The binder covered a surface of β-strands and adjoining loops on phenylalanyl-tRNA synthetase subunit alpha from Flavobacteriaceae, where methionine, isoleucine, phenylalanine and leucine side chains lie among charged and polar ones. The starting design, a 74-residue minibinder, met this surface with its first two helices.

Target sequence: MKKDIDIPVVEDVYVAIVYEWDDEMLTKVWNAYLINNKETAIEMAIIVSNGSNDTDKTATIRHGLGTLEGKSFKKFEPLQEEIFALDNVFSLSFFSNNRLFDKKYIFKKNTISSKALTTIPLIGKEGIITP

Starting binder sequence: SREEDILRFLGLLYPFIEDENINDEEVAQHLVDLVKKFGLSPDIVEKAFKENFGFSEEGKKALKRVIDKLREKV

Predicted structure:
């Protein structure tokens, strides 16, 4: 009996939490971005986000992101600092080459912090990224 | 497989159809993308939802609204 499912591995697609100036340049804010570092587009992208710890859960938020061209990125969710005390999970699904890919991006509680900033690929801004 | 990928995608939408906070238009547009990508019909999508997922009475009404919008768009 062979396996019925060959779930493809997600490569070159990332979620990053970027620390950047707001549109009015008054304060710095945190935003979640989907990054397509592939050479080709990804299609019908959906991200489901939620946060939790032992006692609390946020509402589940669904983001339909559609198509991201190769070597592009898209901001999808503003983050308030209150949620950094939670484990924040972004569950991505997208089609590429008529196959559905899935990956969870987990930002463990207390790891999103201005003390942990790095330069985010492609975007070139400061943020937190998970493999 | 193709069929497994389609069902997994419907599974992403199922909780939001079952949830009272549904945006009918947005969900329907995701289904338009799916049917066009794989050459499906709205009837096949509706059947797949009904056969593979459990809906409350309110969820059944929401599914009907979403499928009606899908039919209008294709």
């Amino acid at each position: 009996m062979k396996k019925d499912i060959d779930i493809p591995v997600v490569e070159d697609v990332y979620v990053a939490i970027v620390y950047e100036w707001d549109d009015e340049m008054l304060t710095k804010v945190w935003n979640a971005y989907l990054i397509n570092n592939k050479e080709t587009a990804i299609e019908m992208a959906i991200i489901v986000s939620n946060g939790s710890n032992d006692t609390d859960k946020t509402a589940t938020i669904r983001h339909g992101l559609g198509t991201l061209e190769g070597k592009s990125f898209k901001k999808f969710e503003p983050l308030q600092e209150e949620i950094f005390a939670l484990d924040n999970v972004f569950s991505l699904s997208f089609f590429s080459n008529n196959r559905l890919f899935d990956k969870k991006y987990i930002f463990k509680k207390n790891t999103i912090s201005s003390k942990a900033l790095t330069t985010i690929p492609l975007i070139g801004k400061e943020g937190i990224i998970t493999p | 497989s193709r069929e497994e990928d389609i069902l997994r995608f419907l599974g992403l939408l199922y909780p939001f159809i079952e949830d009272e906070n549904i945006n009918d238009e947005e969900v329907a547009q995701h289904l338009v993308d799916l049917v066009k990508k794989f050459g499906l019909s709205p009837d096949i999508v509706e059947k797949a939802f009904k056969e593979n997922f459990g809906f409350s009475e309110e969820g059944k009404k929401a599914l009907k609204r979403v499928i009606d919008k899908l039919r209008e768009k294709v």

All structures and binding effects described here were computed, not measured. Each step edited the working design, meaning the best design up to that point, and was compared with it.

## Step 1: Asp5Arg

The Asp5Arg variant was predicted to lose a great deal of affinity. In the binder's first helix, Asp5 had rested against target Leu100 and hydrogen-bonded to its backbone. With arginine, the binder could not be placed reliably, so no new contacts were available to explain the loss. Asp5 was retained.

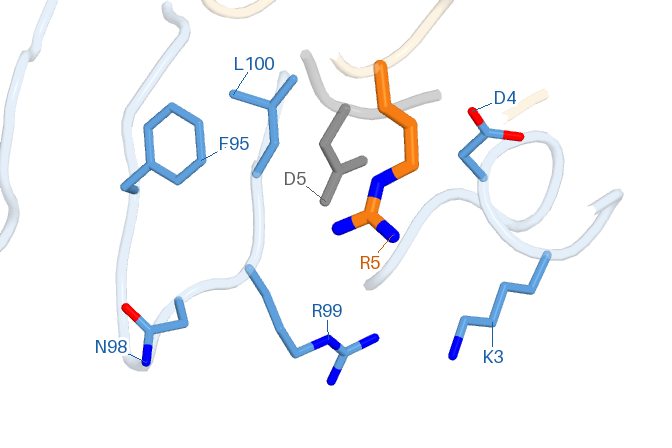
Asp5Arg, with the old side chain in gray, the new one in orange and target residues, including Phe95, Asn98, Arg99 and Leu100, in blue. In every panel, a dashed line is a polar contact in that particular model; the discussion ignores those that don't recur across predictions.

## Step 2: Leu12Ala

The modelled complex with the Leu12Ala variant was less tight than that of the working design. Leucine and alanine at this first-helix position both only grazed target Ser93, and binder Phe16 gained a contact with target Ile46. These contacts did not explain the decline, and the edit was dropped.

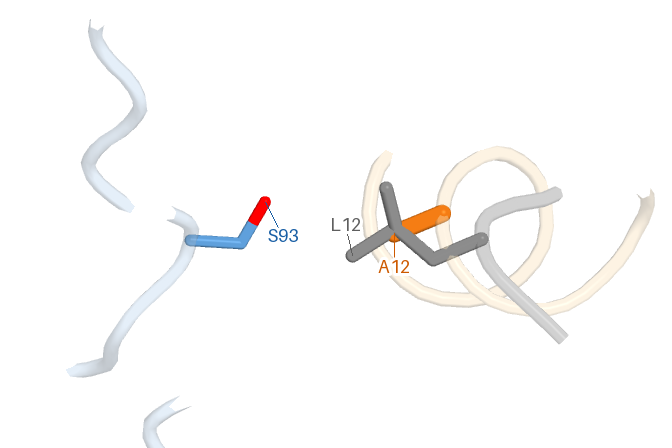
Leu12Ala beside target Ser93.

## Step 3: Phe9Ile

Phe9Ile lowered the predicted affinity. From the first helix, Phe9 had spanned target Met44, Ile46 and Phe95, whereas isoleucine reached only Phe95. Although some contacts formed elsewhere, binder Asp5 lost its hold on target Leu100, and binder Leu34 left target Met44. The smaller, branched side chain probably could not cover this hydrophobic patch as a ring did, and Phe9 stayed.

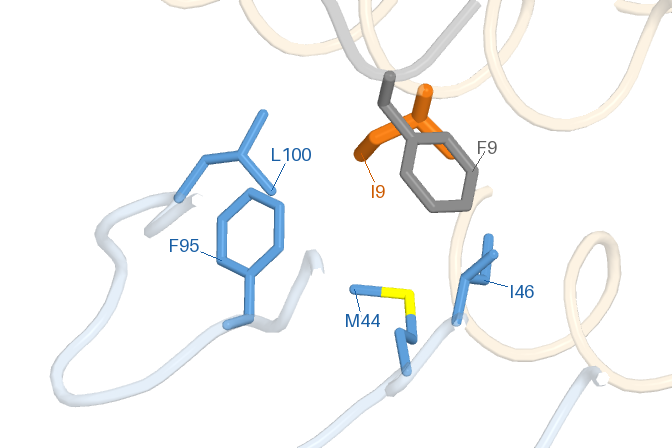
Phe9Ile among target Met44, Ile46, Phe95 and Leu100.

## Step 4: Asp5Trp

The Asp5Trp variant was computed to engage the target less strongly than the working design did. Tryptophan lay across target Phe95, Asn98, Arg99 and Leu100, but lacked aspartate's hydrogen bond to the Leu100 backbone. Broader contact apparently did not make up for that polar interaction, and the edit was discarded.

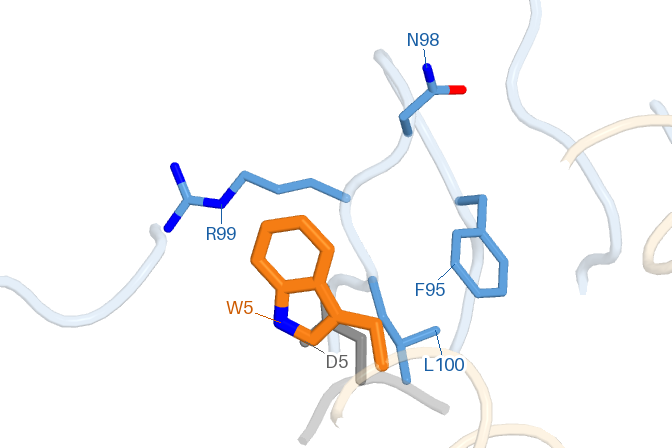
Asp5Trp with target Phe95, Asn98, Arg99 and Leu100.

## Step 5: Asp5Tyr

The Asp5Tyr variant was expected to lose affinity sharply and was set aside. No dependable bound arrangement emerged, leaving tyrosine's contacts unknown. Together with arginine and tryptophan, it suggested that the site beside target Leu100 suited a short hydrogen-bond acceptor better than a large side chain.

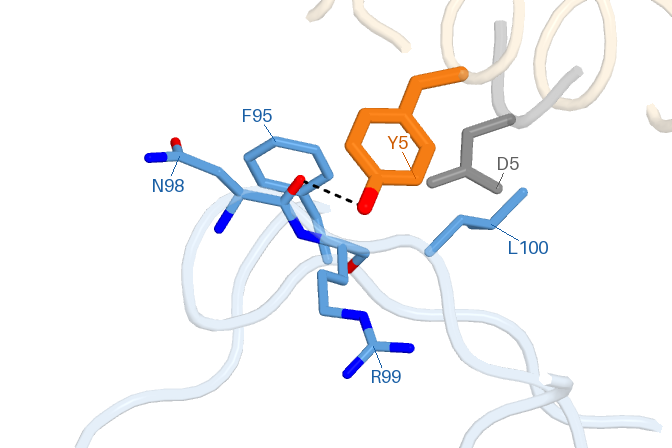
Asp5Tyr shown with target Phe95, Asn98, Arg99 and Leu100.

## Step 6: Lys37Met/Phe38Glu

The Lys37Met/Phe38Glu variant formed a weaker predicted complex than the working design. In the second helix, methionine preserved lysine's contacts with target Met44, Phe95 and Asn98, but gave up the salt bridge to Glu43 and the hydrogen bond to Asn98. Binder Phe38 had touched target Phe95, while glutamate found no lasting partner. Either edit could have been responsible, and neither was kept.

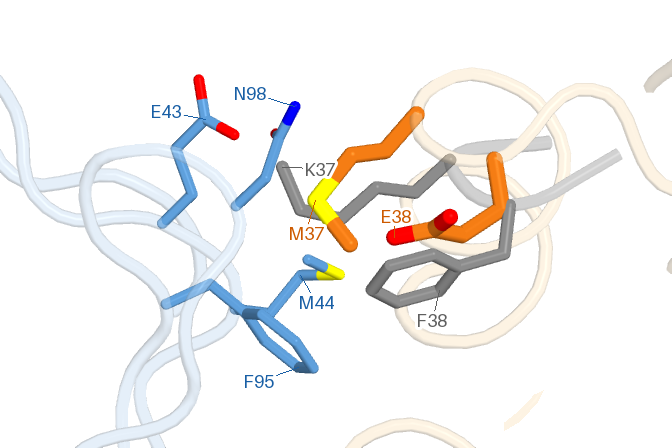
Lys37Met/Phe38Glu near target Glu43, Met44, Phe95 and Asn98.

## Step 7: Arg8Ile

Arg8Ile reduced the computed affinity. Isoleucine in the first helix still leaned on target Leu100, but could not reproduce arginine's salt bridge with target Asp102. As no other contact changed, the missing charge pair was the likely cause. Arg8 remained.

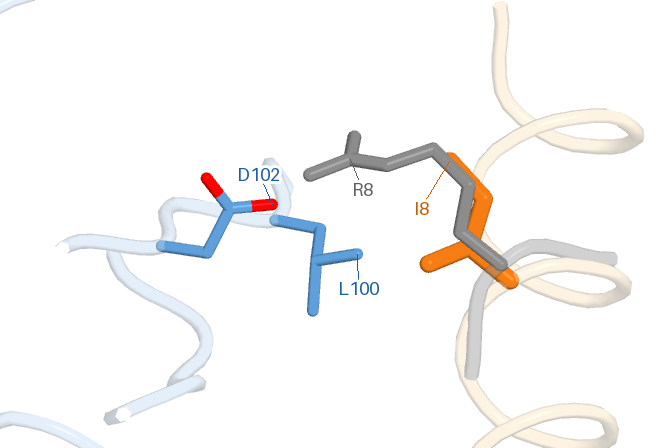
Arg8Ile beside target Leu100 and Asp102.

## Step 8: Leu12Val

The Leu12Val variant was predicted to engage the target more strongly than the working design did. Where leucine had only brushed target Ser93, valine settled against target Ile46. This hydrophobic contact, which alanine had also failed to make, plausibly accounted for the gain. Val12 entered the working design.

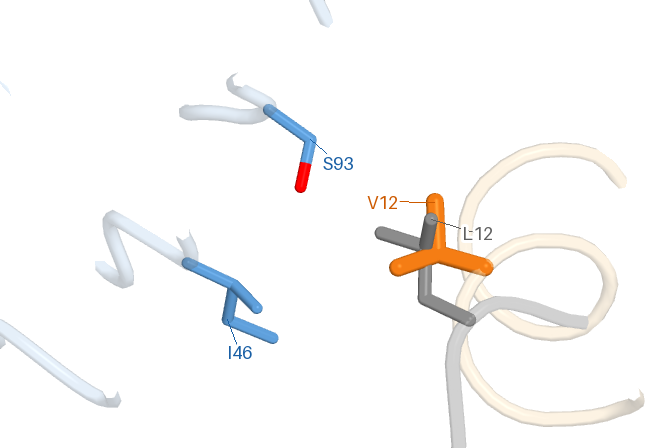
Leu12Val with target Ile46 and Ser93.

## Step 9: His30Leu

The His30Leu variant gained predicted affinity. Histidine in the second helix had met only target Ile46, while leucine reached Met44 as well, and its nonpolar side chain probably suited that pair better. Elsewhere, binder Leu13 met target Ile46, binder Phe16 met target His63, and binder Glu26 hydrogen-bonded to the backbone of target Gly64, although binder Lys37 left target Phe95. Leu30 was carried forward.

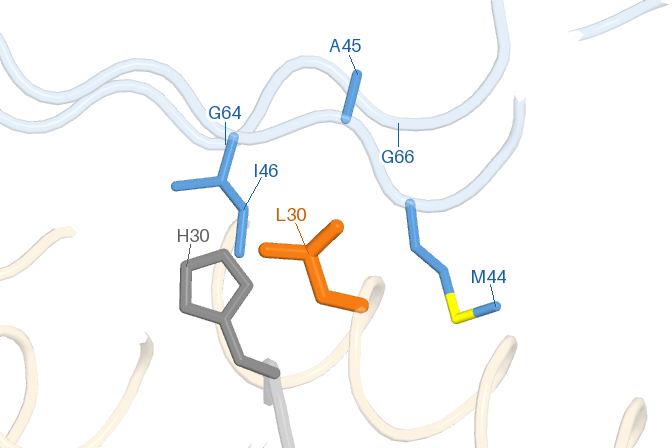
His30Leu near target Met44, Ala45, Ile46 and Gly64.

## Step 10: Phe9Tyr/Pro15Glu

The modelled complex with the Phe9Tyr/Pro15Glu variant was tighter than that of the working design. Tyrosine kept the ring's contacts with target Met44, Ile46, Phe95 and Leu100 and added a hydrogen bond to the Met44 backbone. Farther along the first helix, glutamate formed a salt bridge with target Arg62, which proline had scarcely reached. Each edit thus added a polar interaction, but their contributions could not be separated. Both were adopted.

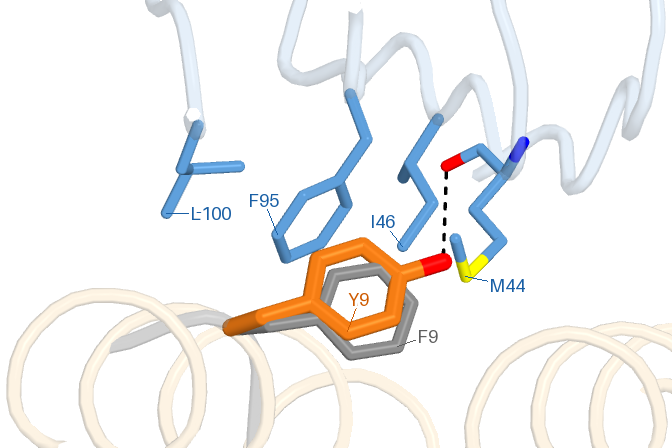
Phe9Tyr among target Met44, Ile46, Phe95 and Leu100.

## Step 11: Asp19Val/Leu30Met

Asp19Val/Leu30Met greatly lowered the predicted affinity. Asp19, in a binder loop, had formed a salt bridge with target Arg62. Valine kept only uncharged contact, and the bridge from binder Glu15 disappeared too. Methionine stayed on target Ile46 but traded Met44 for Gly64. The lost charge pairs, the shifted hydrophobic contact or both may have mattered, and the edits were rejected.

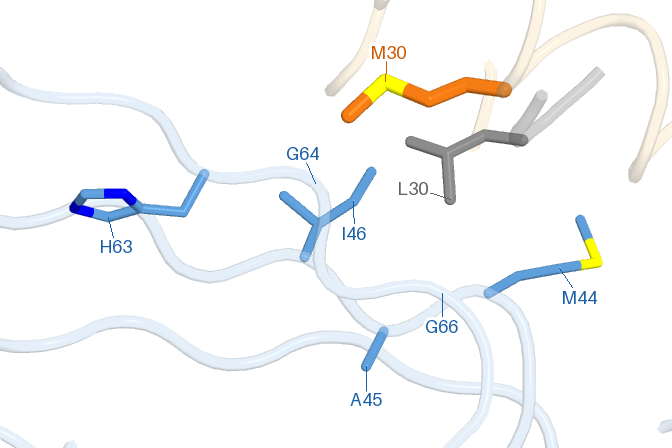
Leu30Met with target Met44, Ile46, His63 and Gly64.

## Step 12: Tyr9Phe/Val12Leu

The Tyr9Phe/Val12Leu variant was computed to engage the target about as strongly as the working design did. Phenylalanine retained the ring contacts without the hydrogen bond to target Met44, and binder Glu15 lost its salt bridge, so neither interaction seemed essential. Leucine now reached target Ile46, as valine did, which may explain why it was tolerated in this background. Tyr9 and Val12 stayed.

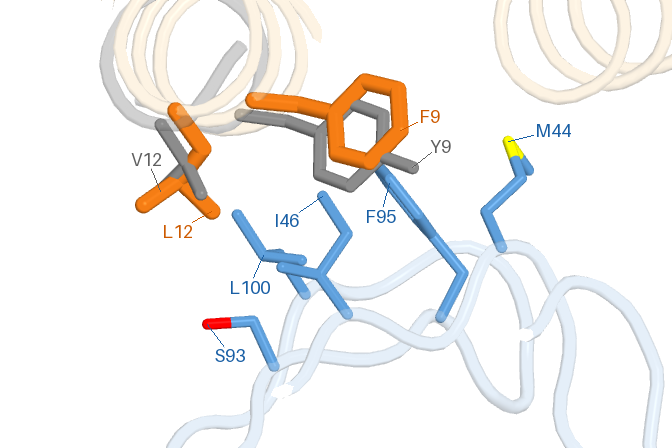
Tyr9Phe/Val12Leu with target Met44, Ile46, Ser93, Phe95 and Leu100.

## Step 13: Lys37Phe/Phe38Leu

The Lys37Phe/Phe38Leu variant was predicted to lose affinity and was not kept. Phe37 touched target Glu43, Met44, Phe95 and Asn98 but offered neither lysine's salt bridge nor its hydrogen bond. Leu38 held target Phe95 but lost Asn98, and binder Leu34 parted from Phe95. As in step 6, a role for lysine's polar contacts was plausible but not isolated.

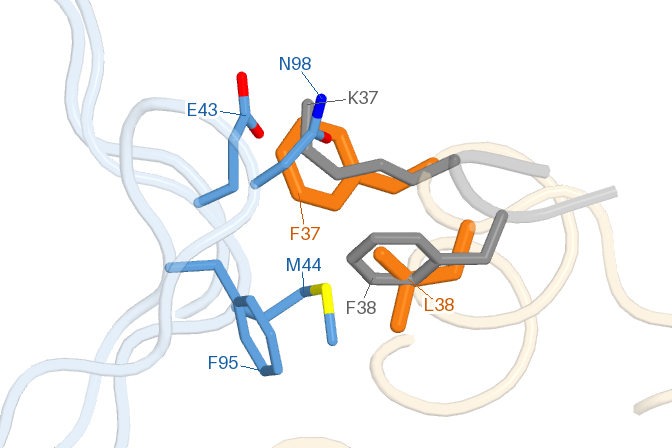
Lys37Phe/Phe38Leu near target Glu43, Met44, Phe95 and Asn98.

## Step 14: Leu30Gln

The Leu30Gln variant formed a far weaker predicted complex than the working design. Like the original histidine, glutamine contacted target Ile46 but not Met44. Binder Leu34 also lost target Phe95, while binder Lys37 shifted its nonpolar contact from target Glu43 and Met44 to Phe95. A polar side chain appeared ill-suited to this hydrophobic site, and Leu30 remained.

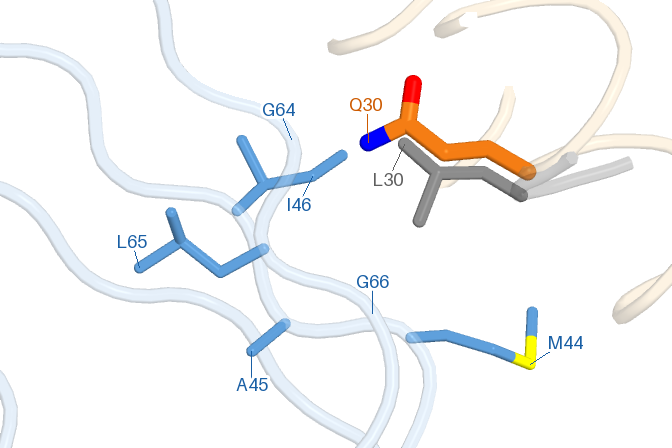
Leu30Gln beside target Met44, Ala45, Ile46 and Gly64.

## Step 15: Phe16Arg

Phe16Arg cut the computed affinity steeply. The ring of this first-helix residue had lain along target Arg62, His63 and Gly64, whereas arginine touched only Arg62. Covering less of the strand and bringing two positive charges together probably both contributed. The edit was discarded.

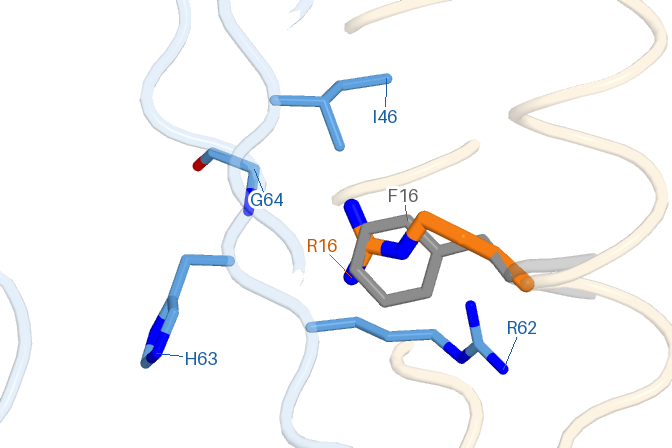
Phe16Arg with target Ile46, Arg62, His63 and Gly64.

## Step 16: Tyr9Leu/Leu30Met

The Tyr9Leu/Leu30Met variant was predicted to engage the target far less strongly than the working design did. Leu9 kept only target Phe95, losing Met44, Ile46, Leu100 and the backbone hydrogen bond. Met30 retained target Met44 and Ile46 and added Gly64. The resemblance to Phe9Ile suggested a cost for removing the ring, though methionine may have shared the blame. Neither edit was kept.

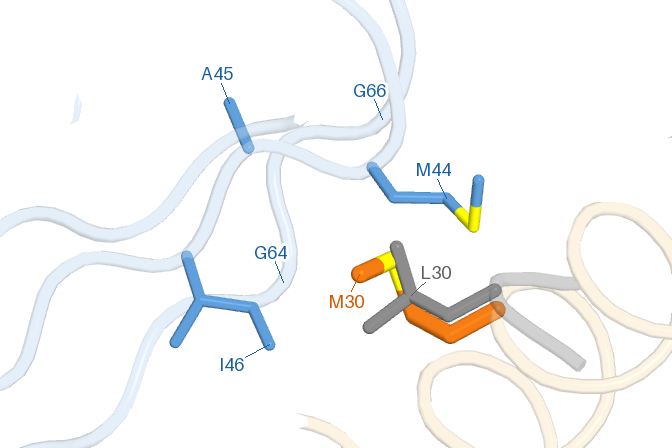
Leu30Met near target Met44, Ala45, Ile46 and Gly64.

## Step 17: Glu15Gly/Lys36Arg

The Glu15Gly/Lys36Arg variant was expected to keep roughly the affinity of the working design. The salt bridge to target Arg62 gave way to a hydrogen bond from glycine's backbone to the same residue, which may have compensated. At position 36 in the second helix, neither lysine nor arginine met the target consistently. The working design was left unchanged.

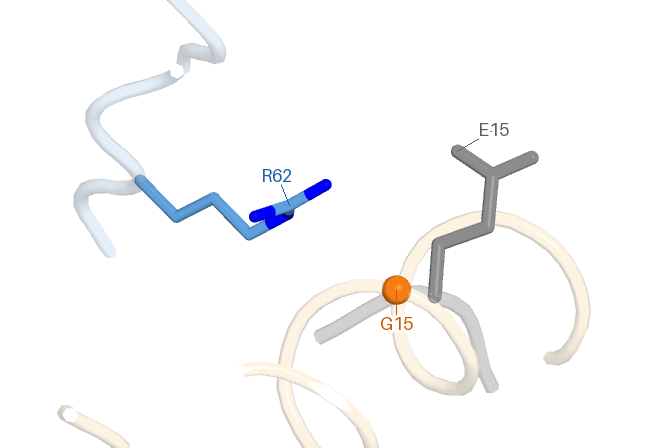
Glu15Gly beside target Arg62.

## Step 18: Phe16Lys

The modelled complex with the Phe16Lys variant was less tight than that of the working design. Lysine touched target Arg62 and hydrogen-bonded to its backbone, but abandoned His63 and Gly64. That bond may explain why the penalty was milder than with arginine. Phe16 was retained.

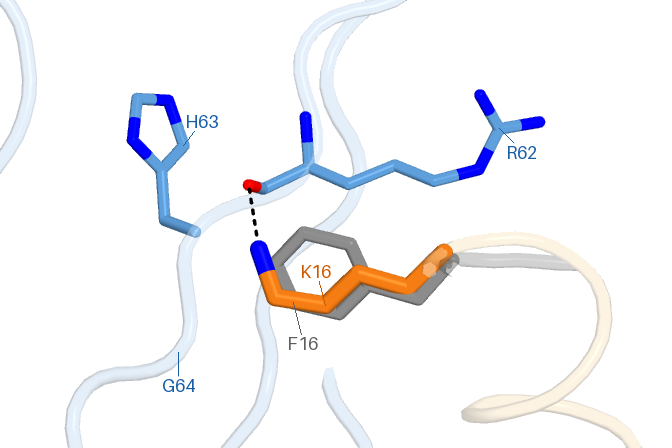
Phe16Lys with target Arg62, His63 and Gly64.

## Step 19: Asp5Val/Leu30Met

Asp5Val/Leu30Met caused a large fall in predicted affinity and was rejected. Valine touched target Phe95 and Leu100 without aspartate's hydrogen bond, and methionine exchanged target Met44 for Gly64. Binder Tyr9, Leu13 and Leu34 also lost contact with target Leu100, Ile46 and Phe95, respectively. The loss could not be assigned to either edit alone.

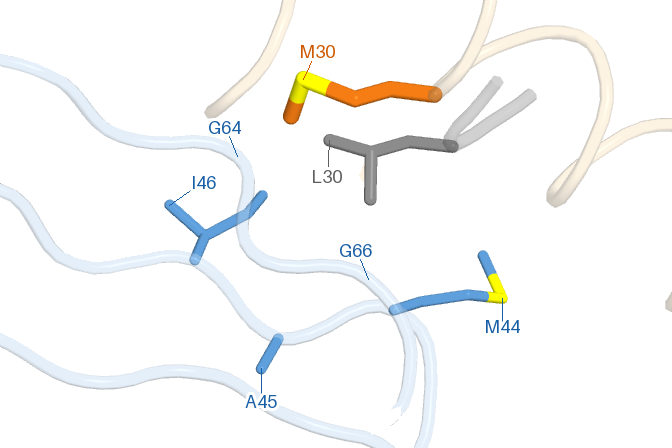
Leu30Met among target Met44, Ile46, Gly64 and Gly66.

## The final design

The best design was the one reached in step 10, carrying Phe9Tyr/Leu12Val/Pro15Glu/His30Leu. It was predicted to bind far more strongly than the starting design, and its interface was modelled with confidence.

Final binder sequence: SREEDILRYLGVLYEFIEDENINDEEVAQLLVDLVKKFGLSPDIVEKAFKENFGFSEEGKKALKRVIDKLREKV

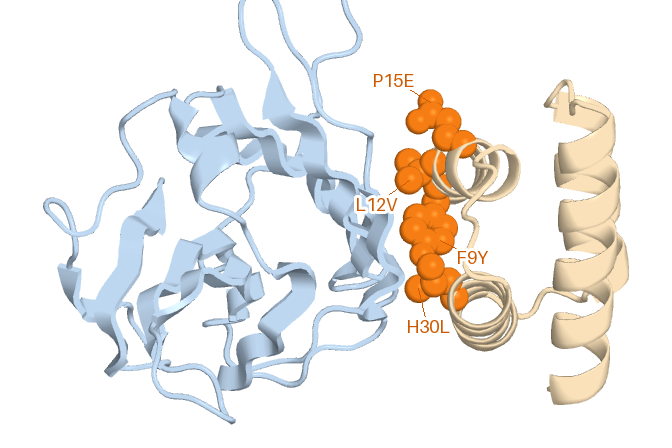
The whole final complex, with the target in pale blue, the binder in pale orange and the side chains changed from the start as orange spheres.

## What the predictions favored

At the center of the interface, the predictions favored hydrophobic cover for target Met44, Ile46 and Phe95. This came from an aromatic ring at binder position 9, leucine at 30 and a side chain at 12 that reached Ile46, either valine or, in the later background, leucine. Binder Phe16 extended the cover along target Arg62, His63 and Gly64.

Around this center, they favored matched polar partners: binder Asp5 for the backbone of target Leu100, and binder Arg8 for target Asp102. Paired edits gave less direct support to binder Lys37 beside target Glu43 and Asn98, binder Phe38 against target Phe95, and acidic binder residues at 15 and 19 near target Arg62, although the Glu15 salt bridge appeared replaceable.

The predictions argued against large side chains at binder position 5, loss of the charge at 8 or the ring at 9, alanine at 12, positive charge at 16 and polar residues at 30. Every variant with methionine at 30 also fared much worse, though that edit was never made alone. Overall, the favored binder matched nonpolar side chains to the hydrophobic center while keeping specific polar contacts at its rim.